Biochemist: The target is a bacterial protein containing a peptidase M15C domain, and the binder is a nanobody.

Target sequence: MRPELRQAYASALLRWLQNPALARLGRPIVTEGYRSAAEQDALYAQGRTKPGRIVTYKQGGASKHNRQPAEALDVAFMLSNGQVSWSAELLRRFAQLMKQANPAIRWGGDWPQFRDRPHFEL

Starting nanobody: QWQLVESGGGLVQAGGSLRLSCTASGFTFSRVLSGWYRQTAGNEREWVALILRTGEIYYADSVKGRFTISRDNAKNTVYLQMNSLKPEDTAVYYCTAIRLYPYLGTSEQYWGQGTPVTVSS

The predicted pose of the binder on its target:
Amino acid sequence: MRPELRQAYASALLRWLQNPALARLGRPIVTEGYRSAAEQDALYAQGRTKPGRIVTYKQGGASKHNRQPAEALDVAFMLSNGQVSWSAELLRRFAQLMKQANPAIRWGGDWPQFRDRPHFEL
Amino acid sequence: QWQLVESGGGLVQAGGSLRLSCTASGFTFSRVLSGWYRQTAGNEREWVALILRTGEIYYADSVKGRFTISRDNAKNTVYLQMNSLKPEDTAVYYCTAIRLYPYLGTSEQYWGQGTPVTVSS
């Protein structure tokens, strides 16, 4: 993962955990960082040439996750019971902290089409 | 067919140790979230430990410092080393694998059959 992306996440995470109102709602976790071009093609095939749900619109090599070092990470929230949440409100609030930590961060929740709220990239 | 097979449970005295193992077939642990839950009679399964695809590890507060989760990708196996066991750790321990669909905002969770652990005082 690019150092700038890792540093922005670490800063946003610290601010999240230091705010009791946010921390009690869930803990940010990184569910995906680097993903190979072959892994990306396998994800792309789901719901197209292979069974399953459509989970991406990017073919192998086209994702910021495929760069070395990776230029993207995906975030979700771990709840106190260990369940994983993709709450749009929690992701929106975390996105504010990510952008404050590094204004070059682009959030997939801001995309006008094919929103990807877990996704953050440089 | 995704399958998870636990082993290593049993009876142990308080203060003792056990190591649980979970071997997967039909998928690789490196591509999913995996971990351990436990369940006492009459209660919902409770989270114990998770290991993310990135290798990052999380523990429930009740087990921090006593339990260690690890993953051996070559053996496609996840372990739970349980030390300083207490009677309240008595439960059926379940291995789990969690397939994430972040774009869809959902997950699918798979379970083993469970391995009983009894901690006597």
């Amino acid at each position: 993962m690019r150092p700038e992306l890792r540093q922005a996440y670490a800063s946003a995470l610290l601010r999240w955990l230091q705010n009791p109102a946010l921390a009690r709602l869930g803990r940010p976790i990184v569910t995906e960082g680097y993903r190979s071009a072959a892994e990306q093609d396998a994800l792309y095939a789901q719901g197209r040439t292979k069974p399953g749900r459509i989970v991406t619109y990017k073919q192998g090599g086209a994702s910021k996750h495929n760069r070395q070092p990776a230029e993207a990470l995906d975030v979700a929230f771990m709840l106190s019971n260990g369940q994983v949440s993709w709450s749009a409100e929690l992701l929106r609030r975390f996105a504010q902290l990510m952008k404050q930590a590094n204004p070059a961060i682009r959030w997939g929740g801001d995309w006008p089409q094919f929103r990807d709220r877990p996704h953050f990239e440089l | 067919q995704w399958q998870l097979v636990e082993s290593g449970g049993g009876l142990v005295q308080a203060g003792g140790s056990l190591r649980l193992s979970c071997t997967a077939s039909g998928f690789t642990f490196s591509r999913v979230l995996s971990g351990w839950y436990r369940q006492t009679a009459g209660n919902e399964r409770e989270w114990v430990a998770l290991i993310l695809r990135t290798g990052e590890i999380y523990y429930a507060d009740s087990v921090k410092g006593r339990f260690t989760i690890s993953r051996d990708n070559a053996k496609n196996t996840v372990y739970l080393q349980m030390n300083s066991l207490k009677p309240e750790d008595t439960a059926v321990y379940y291995c789990t694998a969690i397939r994430l669909y972040p774009y869809l905002g959902t997950s699918e969770q798979y379970w083993g059959q469970g391995t009983p652990v009894t901690v006597s005082s």

Where do they meet?

Structural biologist: The target offers nonpolar side chains such as Ile29, Val55, Met78 and Trp86, along with charged ones including Arg27, Glu32 and Glu39. The nanobody starts out engaging them mainly through its CDR2 and CDR3 loops. Numbering runs sequentially along each chain, without an antibody scheme. All structures and outcomes here are computed, not measured.

Biochemist: What happens with binder leucine 52 to phenylalanine plus tyrosine 58 to methionine?

Structural biologist: Predicted affinity is about the same, so the starting design remains the parent, the one we build on. Phe52 keeps the contact with target Ile29 and adds Met78. Met58 still lies against target Arg27 and Met78, but loses Ile29 and the hydrogen bond to Arg27. That arginine gains a salt bridge to binder Glu56, so gains and losses may cancel.

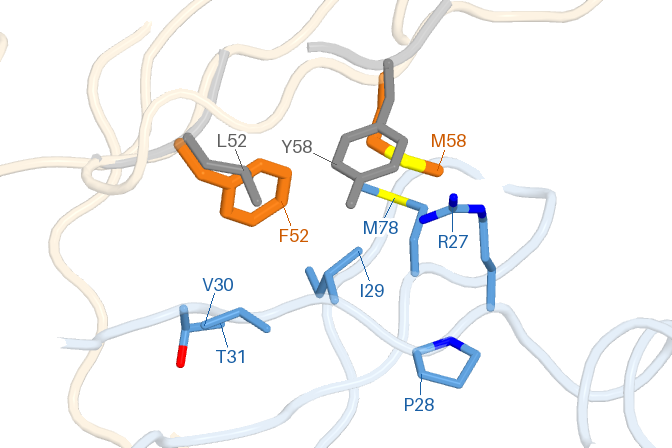
Leucine 52 to phenylalanine and tyrosine 58 to methionine, with old side chains gray, new ones orange, and target residues including Arg27, Ile29 and Met78 blue. In every panel, a dashed line is a polar contact in that particular model; the discussion ignores those that don't recur across predictions.

Biochemist: And arginine 53 to tyrosine, in CDR2?

Structural biologist: This mutant scores far below the parent and is dropped. Binder Arg53 forms salt bridges with target Glu32 and Glu39, whereas the tyrosine version cannot be placed reliably on the target. A rigid aromatic ring may fit poorly at this acidic patch.

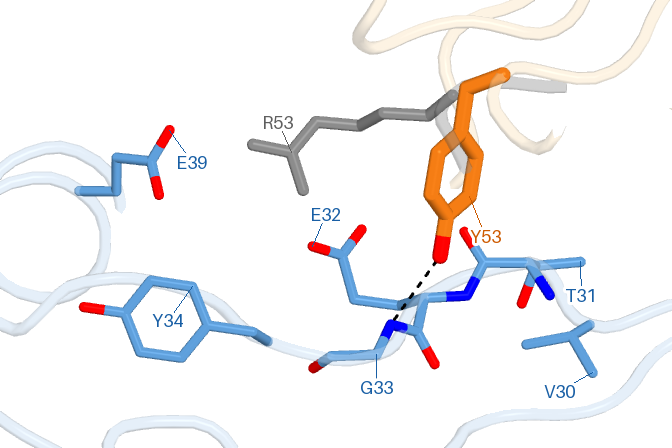
Binder arginine 53 to tyrosine, with target Glu32, Tyr34 and Glu39.

Biochemist: What about tyrosine 103 to glycine, in CDR3?

Structural biologist: The modelled interaction gets weaker, so tyrosine stays. Its ring rests against target Val55, Tyr57, Phe114 and Asp116, while glycine only grazes Val55 and Asp116. Lost packing and a floppier loop probably outweigh a new contact between binder Leu50 and target Met78.

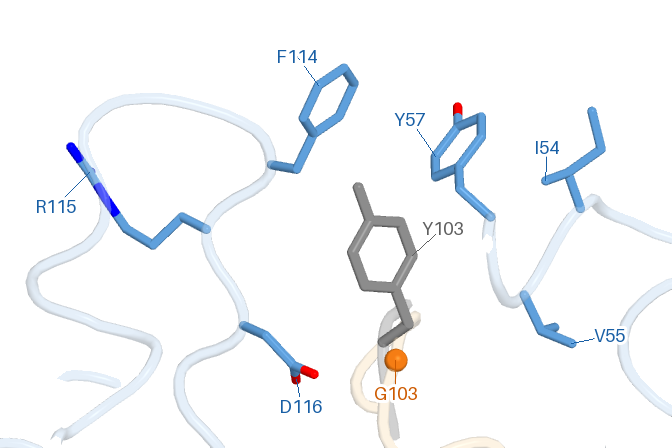
Tyrosine 103 to glycine, with target Val55, Tyr57, Phe114 and Asp116.

Biochemist: How does tyrosine 58 to histidine fare alongside serine 107 to threonine?

Structural biologist: Predicted affinity is higher, and this becomes the parent. In CDR2, His58 preserves the hydrogen bond to target Arg27 and the packing against Arg27, Ile29 and Met78, as a smaller polar ring can. In CDR3, Thr107 meets target Trp86 as serine does. Binder Tyr103 also gains hydrogen bonds to target Asp116 and the Val55 backbone. Neither substitution can be credited alone.

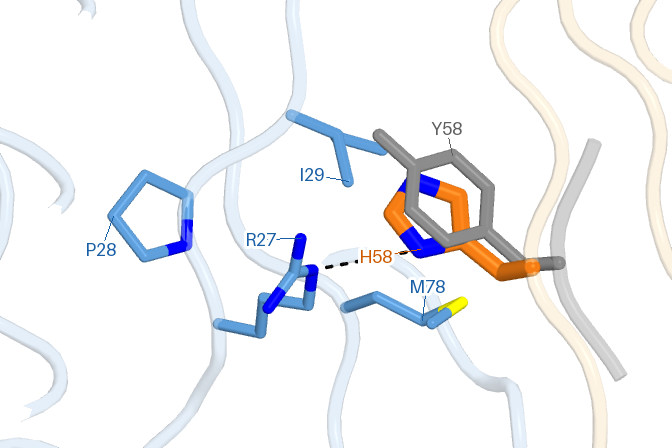
Tyrosine 58 to histidine, with target Arg27, Ile29 and Met78.

Biochemist: What does leucine 100 to isoleucine do in CDR3?

Structural biologist: The modelled interface deteriorates, and leucine is retained. Leu100 nestles against target Thr31, Val84 and Trp86; isoleucine misses Val84, and binder Tyr103 loses its hydrogen bonds. These side chains are the same size, which suggests that the position of the branch matters.

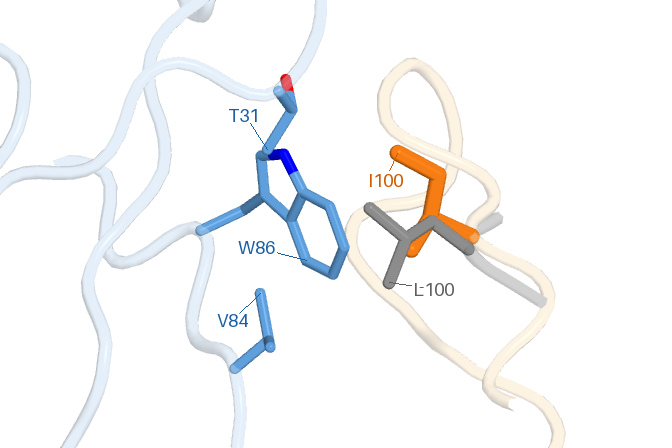
Leucine 100 to isoleucine, with target Thr31, Val84 and Trp86.

Biochemist: And leucine 100 to glutamine with tyrosine 103 to valine?

Structural biologist: The pair is predicted to be severely damaging and is discarded. No dependable binding arrangement emerges. Glutamine would bring a polar amide to target Val84 and Trp86, and valine lacks tyrosine's reach and hydroxyl near target Val55 and Asp116. Either could contribute.

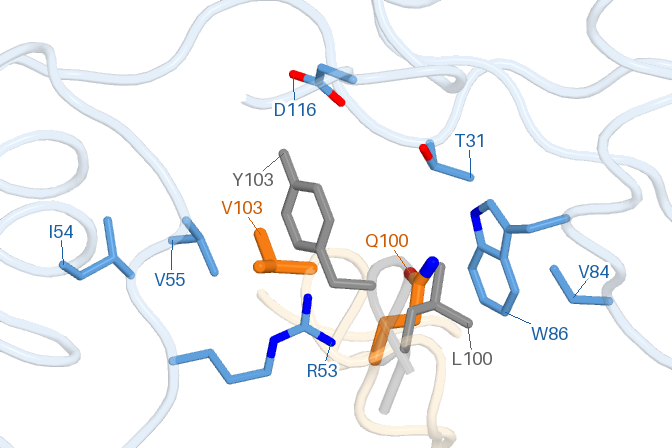
Leucine 100 to glutamine and tyrosine 103 to valine, overlaid on the parent's pose, with target Val55, Val84, Trp86 and Asp116.

Biochemist: Back in CDR2, what about glutamate 56 to methionine?

Structural biologist: It scores below the parent, so glutamate stays. Glu56 only skims target Pub28's neighbours, while methionine settles against target Val30. Binder Leu52 trades target Ile29 for Val30, and framework Tyr37 gains target Gly82, but binder Trp47 and His58 lose packing against target Asn81 and Arg27, respectively. That rearrangement may cost more than it brings.

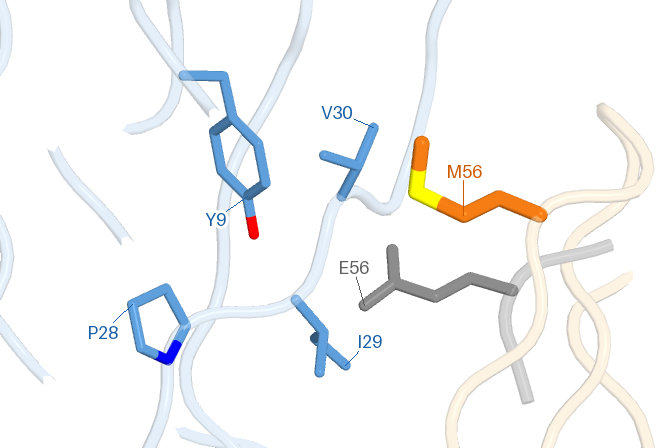
Glutamate 56 to methionine, with target Pro28, Ile29 and Val30.

Biochemist: What follows from proline 102 to tyrosine, in CDR3?

Structural biologist: Predicted affinity is lower, and proline is kept. Tyrosine maintains the contact with target Trp86 and adds Pro118, but binder Tyr103 loses its hold on target Asp116. The bulky ring may unsettle the neighbouring part of the loop.

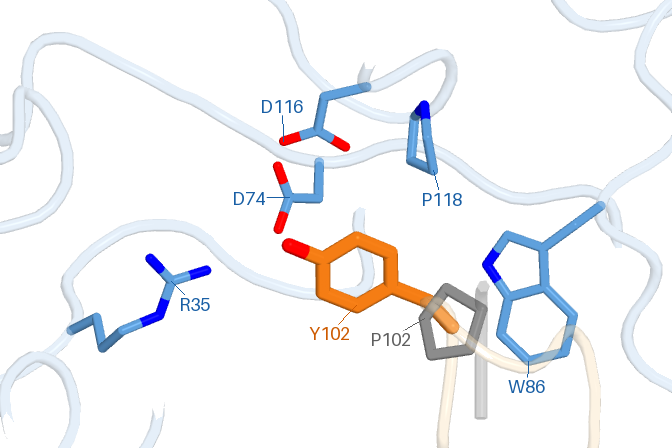
Proline 102 to tyrosine, with target Trp86, Asp116 and Pro118.

Biochemist: And binder arginine 53 to glutamine?

Structural biologist: That is predicted to be tolerated, with no clear gain, so the parent stands. The salt bridges to target Glu32 and Glu39 disappear, and a hydrogen bond to the target backbone moves from Tyr34 to Thr31. Positive charge thus seems dispensable here; a flexible polar side chain may fit where tyrosine does not.

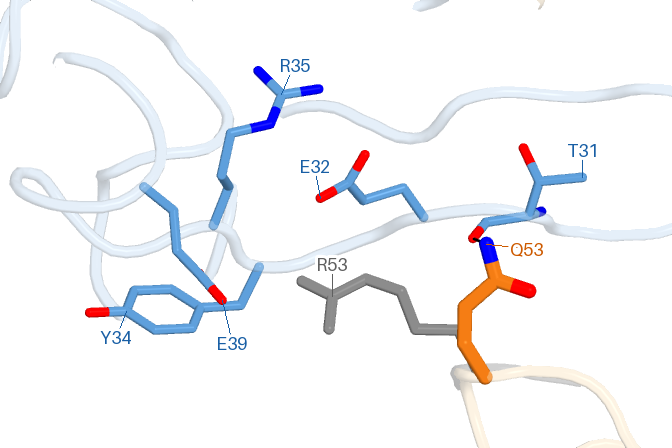
Binder arginine 53 to glutamine, with target Thr31, Glu32, Tyr34 and Glu39.

Biochemist: How about tyrosine 101 to tryptophan with proline 102 to alanine?

Structural biologist: The mutant scores about level with the parent and is not adopted. Tyr101 hardly reaches target Trp86, whereas Trp101 lies against target Gln46 and Val55. Binder position 102 swaps target Trp86 for Pro118, and binder Leu104 picks up Val55. Binder Tyr103 loses its hydrogen bonds, so these appear replaceable.

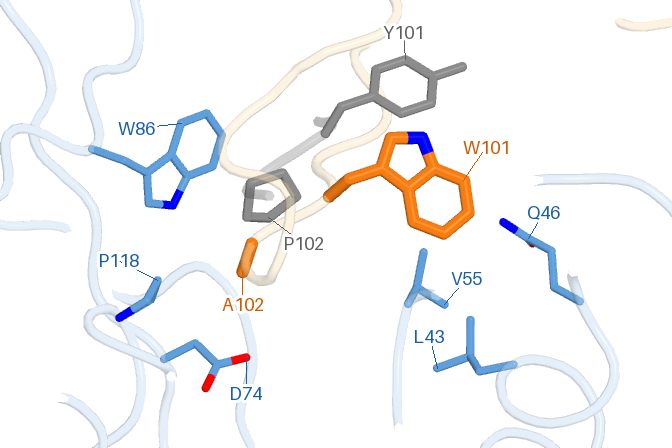
Tyrosine 101 to tryptophan and proline 102 to alanine, with target Gln46, Val55, Trp86 and Pro118.

Biochemist: What of arginine 31 to histidine, in CDR1, with leucine 100 to proline?

Structural biologist: Predicted affinity is far lower, and neither is kept. In the parent, Arg31 forms a salt bridge with target Glu39, and Leu100 covers target Thr31, Val84 and Trp86. The mutant has no trustworthy placement. Histidine is shorter and mostly neutral, and proline may distort CDR3, but their effects cannot be separated.

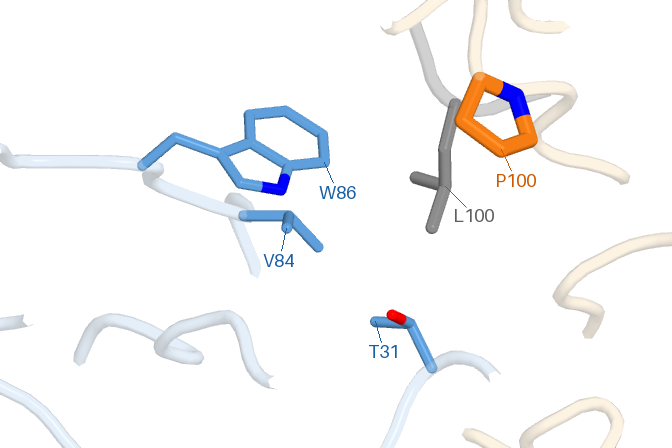
Leucine 100 to proline, overlaid on the parent's pose, with target Thr31, Val84 and Trp86.

Biochemist: And tyrosine 103 to histidine with leucine 104 to arginine?

Structural biologist: The modelled interface improves, making this the new parent. His103 stays against target Val55 but gives up tyrosine's hydrogen bonds and its contact with target Asp116. Arg104, like leucine, lies alongside the target's own Arg53, despite their shared charge. These contacts do not explain the gain.

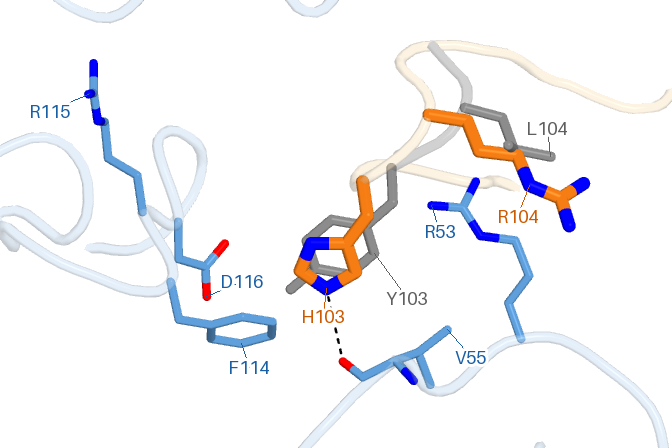
Tyrosine 103 to histidine and leucine 104 to arginine, with target Arg53, Val55 and Asp116.

Biochemist: What does serine 34 to methionine do in CDR1?

Structural biologist: It is predicted to be advantageous and is carried forward. Neither side chain makes a lasting contact with the target. However, nearby binder Arg31 gains salt bridges to target Glu32 and Glu39, while also approaching the target's positively charged Arg35. Methionine may act indirectly, by altering how CDR1 sits.

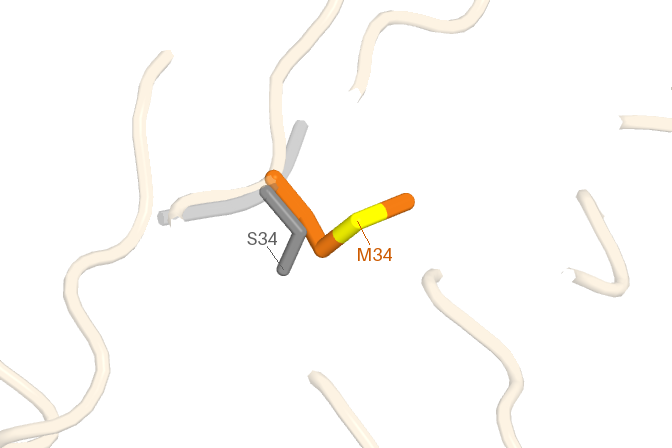
Serine 34 to methionine, with no target residue near enough to draw.

Biochemist: What about histidine 103 to tyrosine with arginine 104 to serine?

Structural biologist: Predicted affinity hardly moves, and the parent stays. His103 rests against target Arg53 and Val55, whereas tyrosine now just brushes target Arg115. At binder position 104, either side chain only grazes target Arg53. This stretch of CDR3 seems to accept more than one combination.

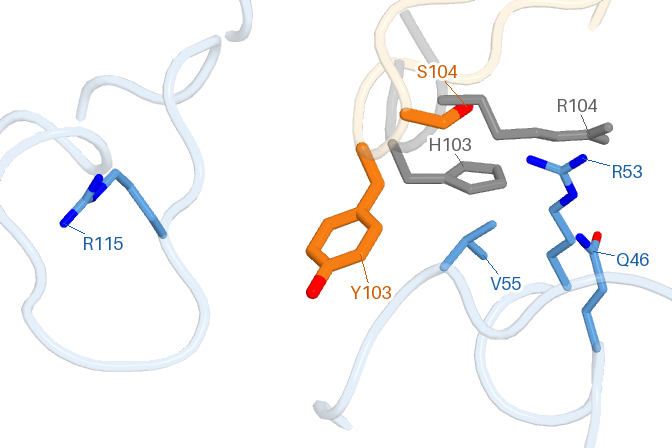
Histidine 103 to tyrosine and arginine 104 to serine, with target Arg53, Val55 and Arg115.

Biochemist: And tyrosine 101 to asparagine?

Structural biologist: The modelled interaction is essentially unchanged, so tyrosine remains. Both residues make only glancing contact with target Trp86, which probably explains why this CDR3 ring can go at little cost.

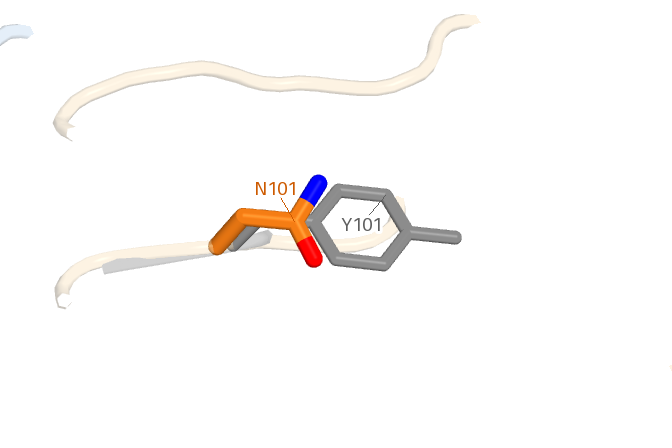
Tyrosine 101 to asparagine, with no target residue near enough to draw.

Biochemist: How does leucine 33 to alanine fare with glutamate 56 to tyrosine?

Structural biologist: It scores about the same as the parent and is set aside. In CDR1, alanine loses leucine's faint contact with target Val84. Glu56 in this parent touches target Ile29 and hydrogen-bonds to the Val30 backbone; tyrosine instead spreads over target Met1, Val30, Glu32 and Gly33. Binder Tyr37 and Leu52 gain contacts too, but losing binder Arg31's salt bridges may offset that.

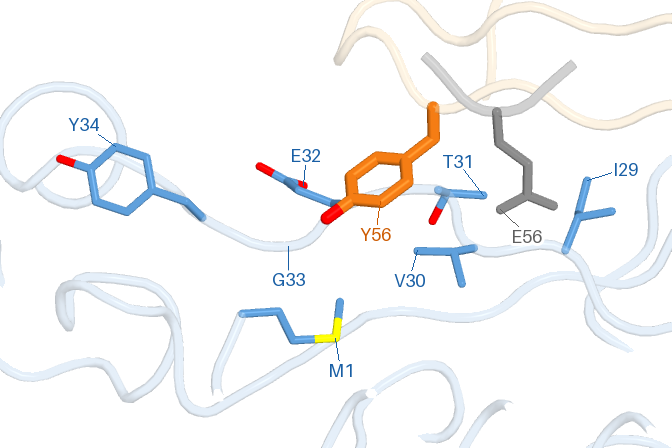
Glutamate 56 to tyrosine, with target Met1, Val30, Glu32 and Gly33.

Biochemist: What happens with leucine 100 to tyrosine?

Structural biologist: The modelled interaction gets weaker, so leucine stays. Tyrosine keeps target Trp86 but exchanges Thr31 and Val84 for Pro118, and the nanobody shifts. Binder Thr28 and Ser30 reach target Ala42 and Leu43, while binder Arg31 trades its salt bridges for a backbone hydrogen bond. The ring appears too large for leucine's niche.

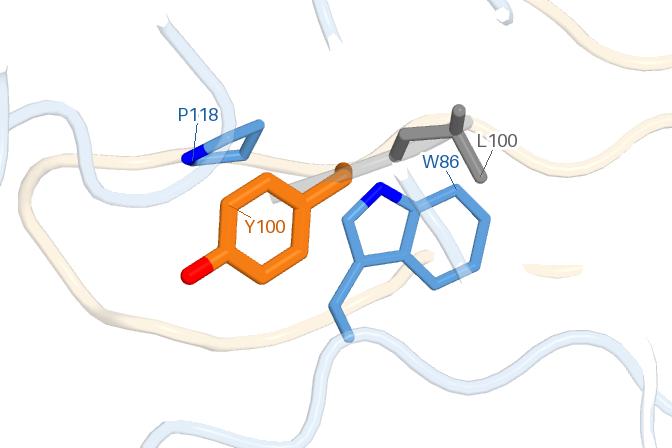
Leucine 100 to tyrosine, with the parent overlaid on the new pose beside target Trp86 and Pro118.

Biochemist: And leucine 33 to tryptophan with leucine 50 to asparagine?

Structural biologist: The modelled interface deteriorates sharply, and both are dropped. Trp33 reaches target Ile29, Thr31 and Val84, where leucine scarcely meets Val84. In CDR2, Asn50 keeps target Met78 and adds a hydrogen bond to the Gly82 backbone. Yet target Glu32 loses its salt bridge to binder Arg31 and its packing with binder Arg53. Crowding by tryptophan or burial of a polar amide might be responsible; the contacts alone hardly explain so large a drop.

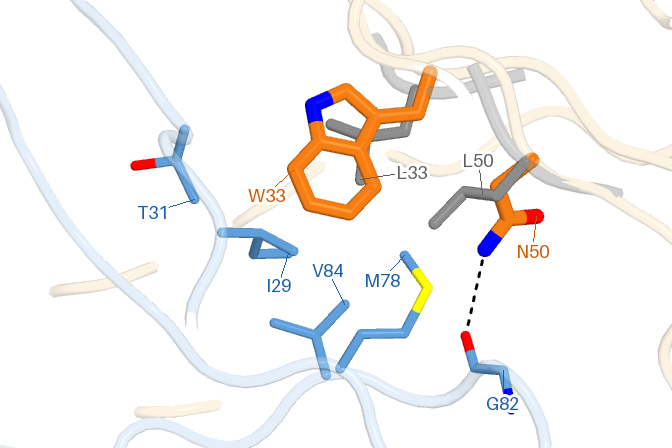
Leucine 33 to tryptophan and leucine 50 to asparagine, with target Ile29, Thr31, Met78, Gly82 and Val84.

Biochemist: Which design comes out best overall?

Structural biologist: The one combining serine 34 to methionine, tyrosine 58 to histidine, tyrosine 103 to histidine, leucine 104 to arginine and serine 107 to threonine. It scores far above the start, and its interface is predicted with confidence.

Final nanobody: QWQLVESGGGLVQAGGSLRLSCTASGFTFSRVLMGWYRQTAGNEREWVALILRTGEIHYADSVKGRFTISRDNAKNTVYLQMNSLKPEDTAVYYCTAIRLYPHRGTTEQYWGQGTPVTVSS

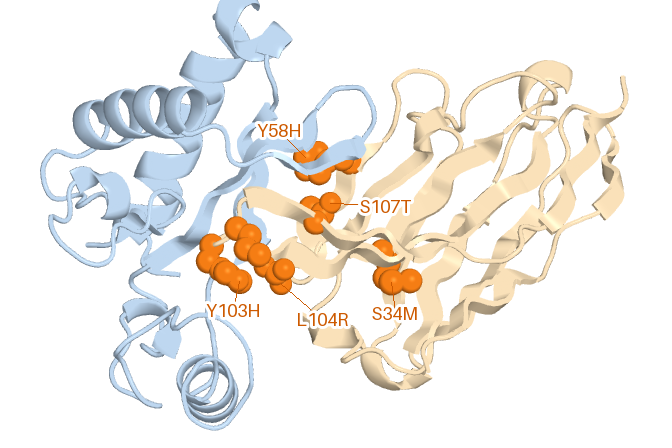
The whole final complex, with the target pale blue, the binder pale orange, and side chains that differ from the start as orange spheres.

Biochemist: So what does this target want from a binder?

Structural biologist: The predictions favor leucine at binder position 100, fitted against target Thr31, Val84 and Trp86, with compact binder residues Pro102 and Thr107 also meeting Trp86. The target's Ile29 and Met78 surface takes nonpolar packing from binder Trp47, Leu50 and Leu52, while binder His58 hydrogen-bonds to target Arg27. Acidic target Glu32 and Glu39 pair with binder Arg31 and Arg53, although glutamine also serves at 53. Methionine is favored at binder position 34, apparently indirectly, and His103 with Arg104 is a favored pair near target Val55 and Arg53. Binder position 101 is permissive.

On the binder, the predictions argue against isoleucine or tyrosine at 100, tyrosine at 53 or 102, glycine at 103 and methionine at 56. They also disfavor the pairs Gln100 with Val103, His31 with Pro100, and Trp33 with Asn50. Extra contacts are not enough: side chains fare best when they fit without disturbing their neighbours.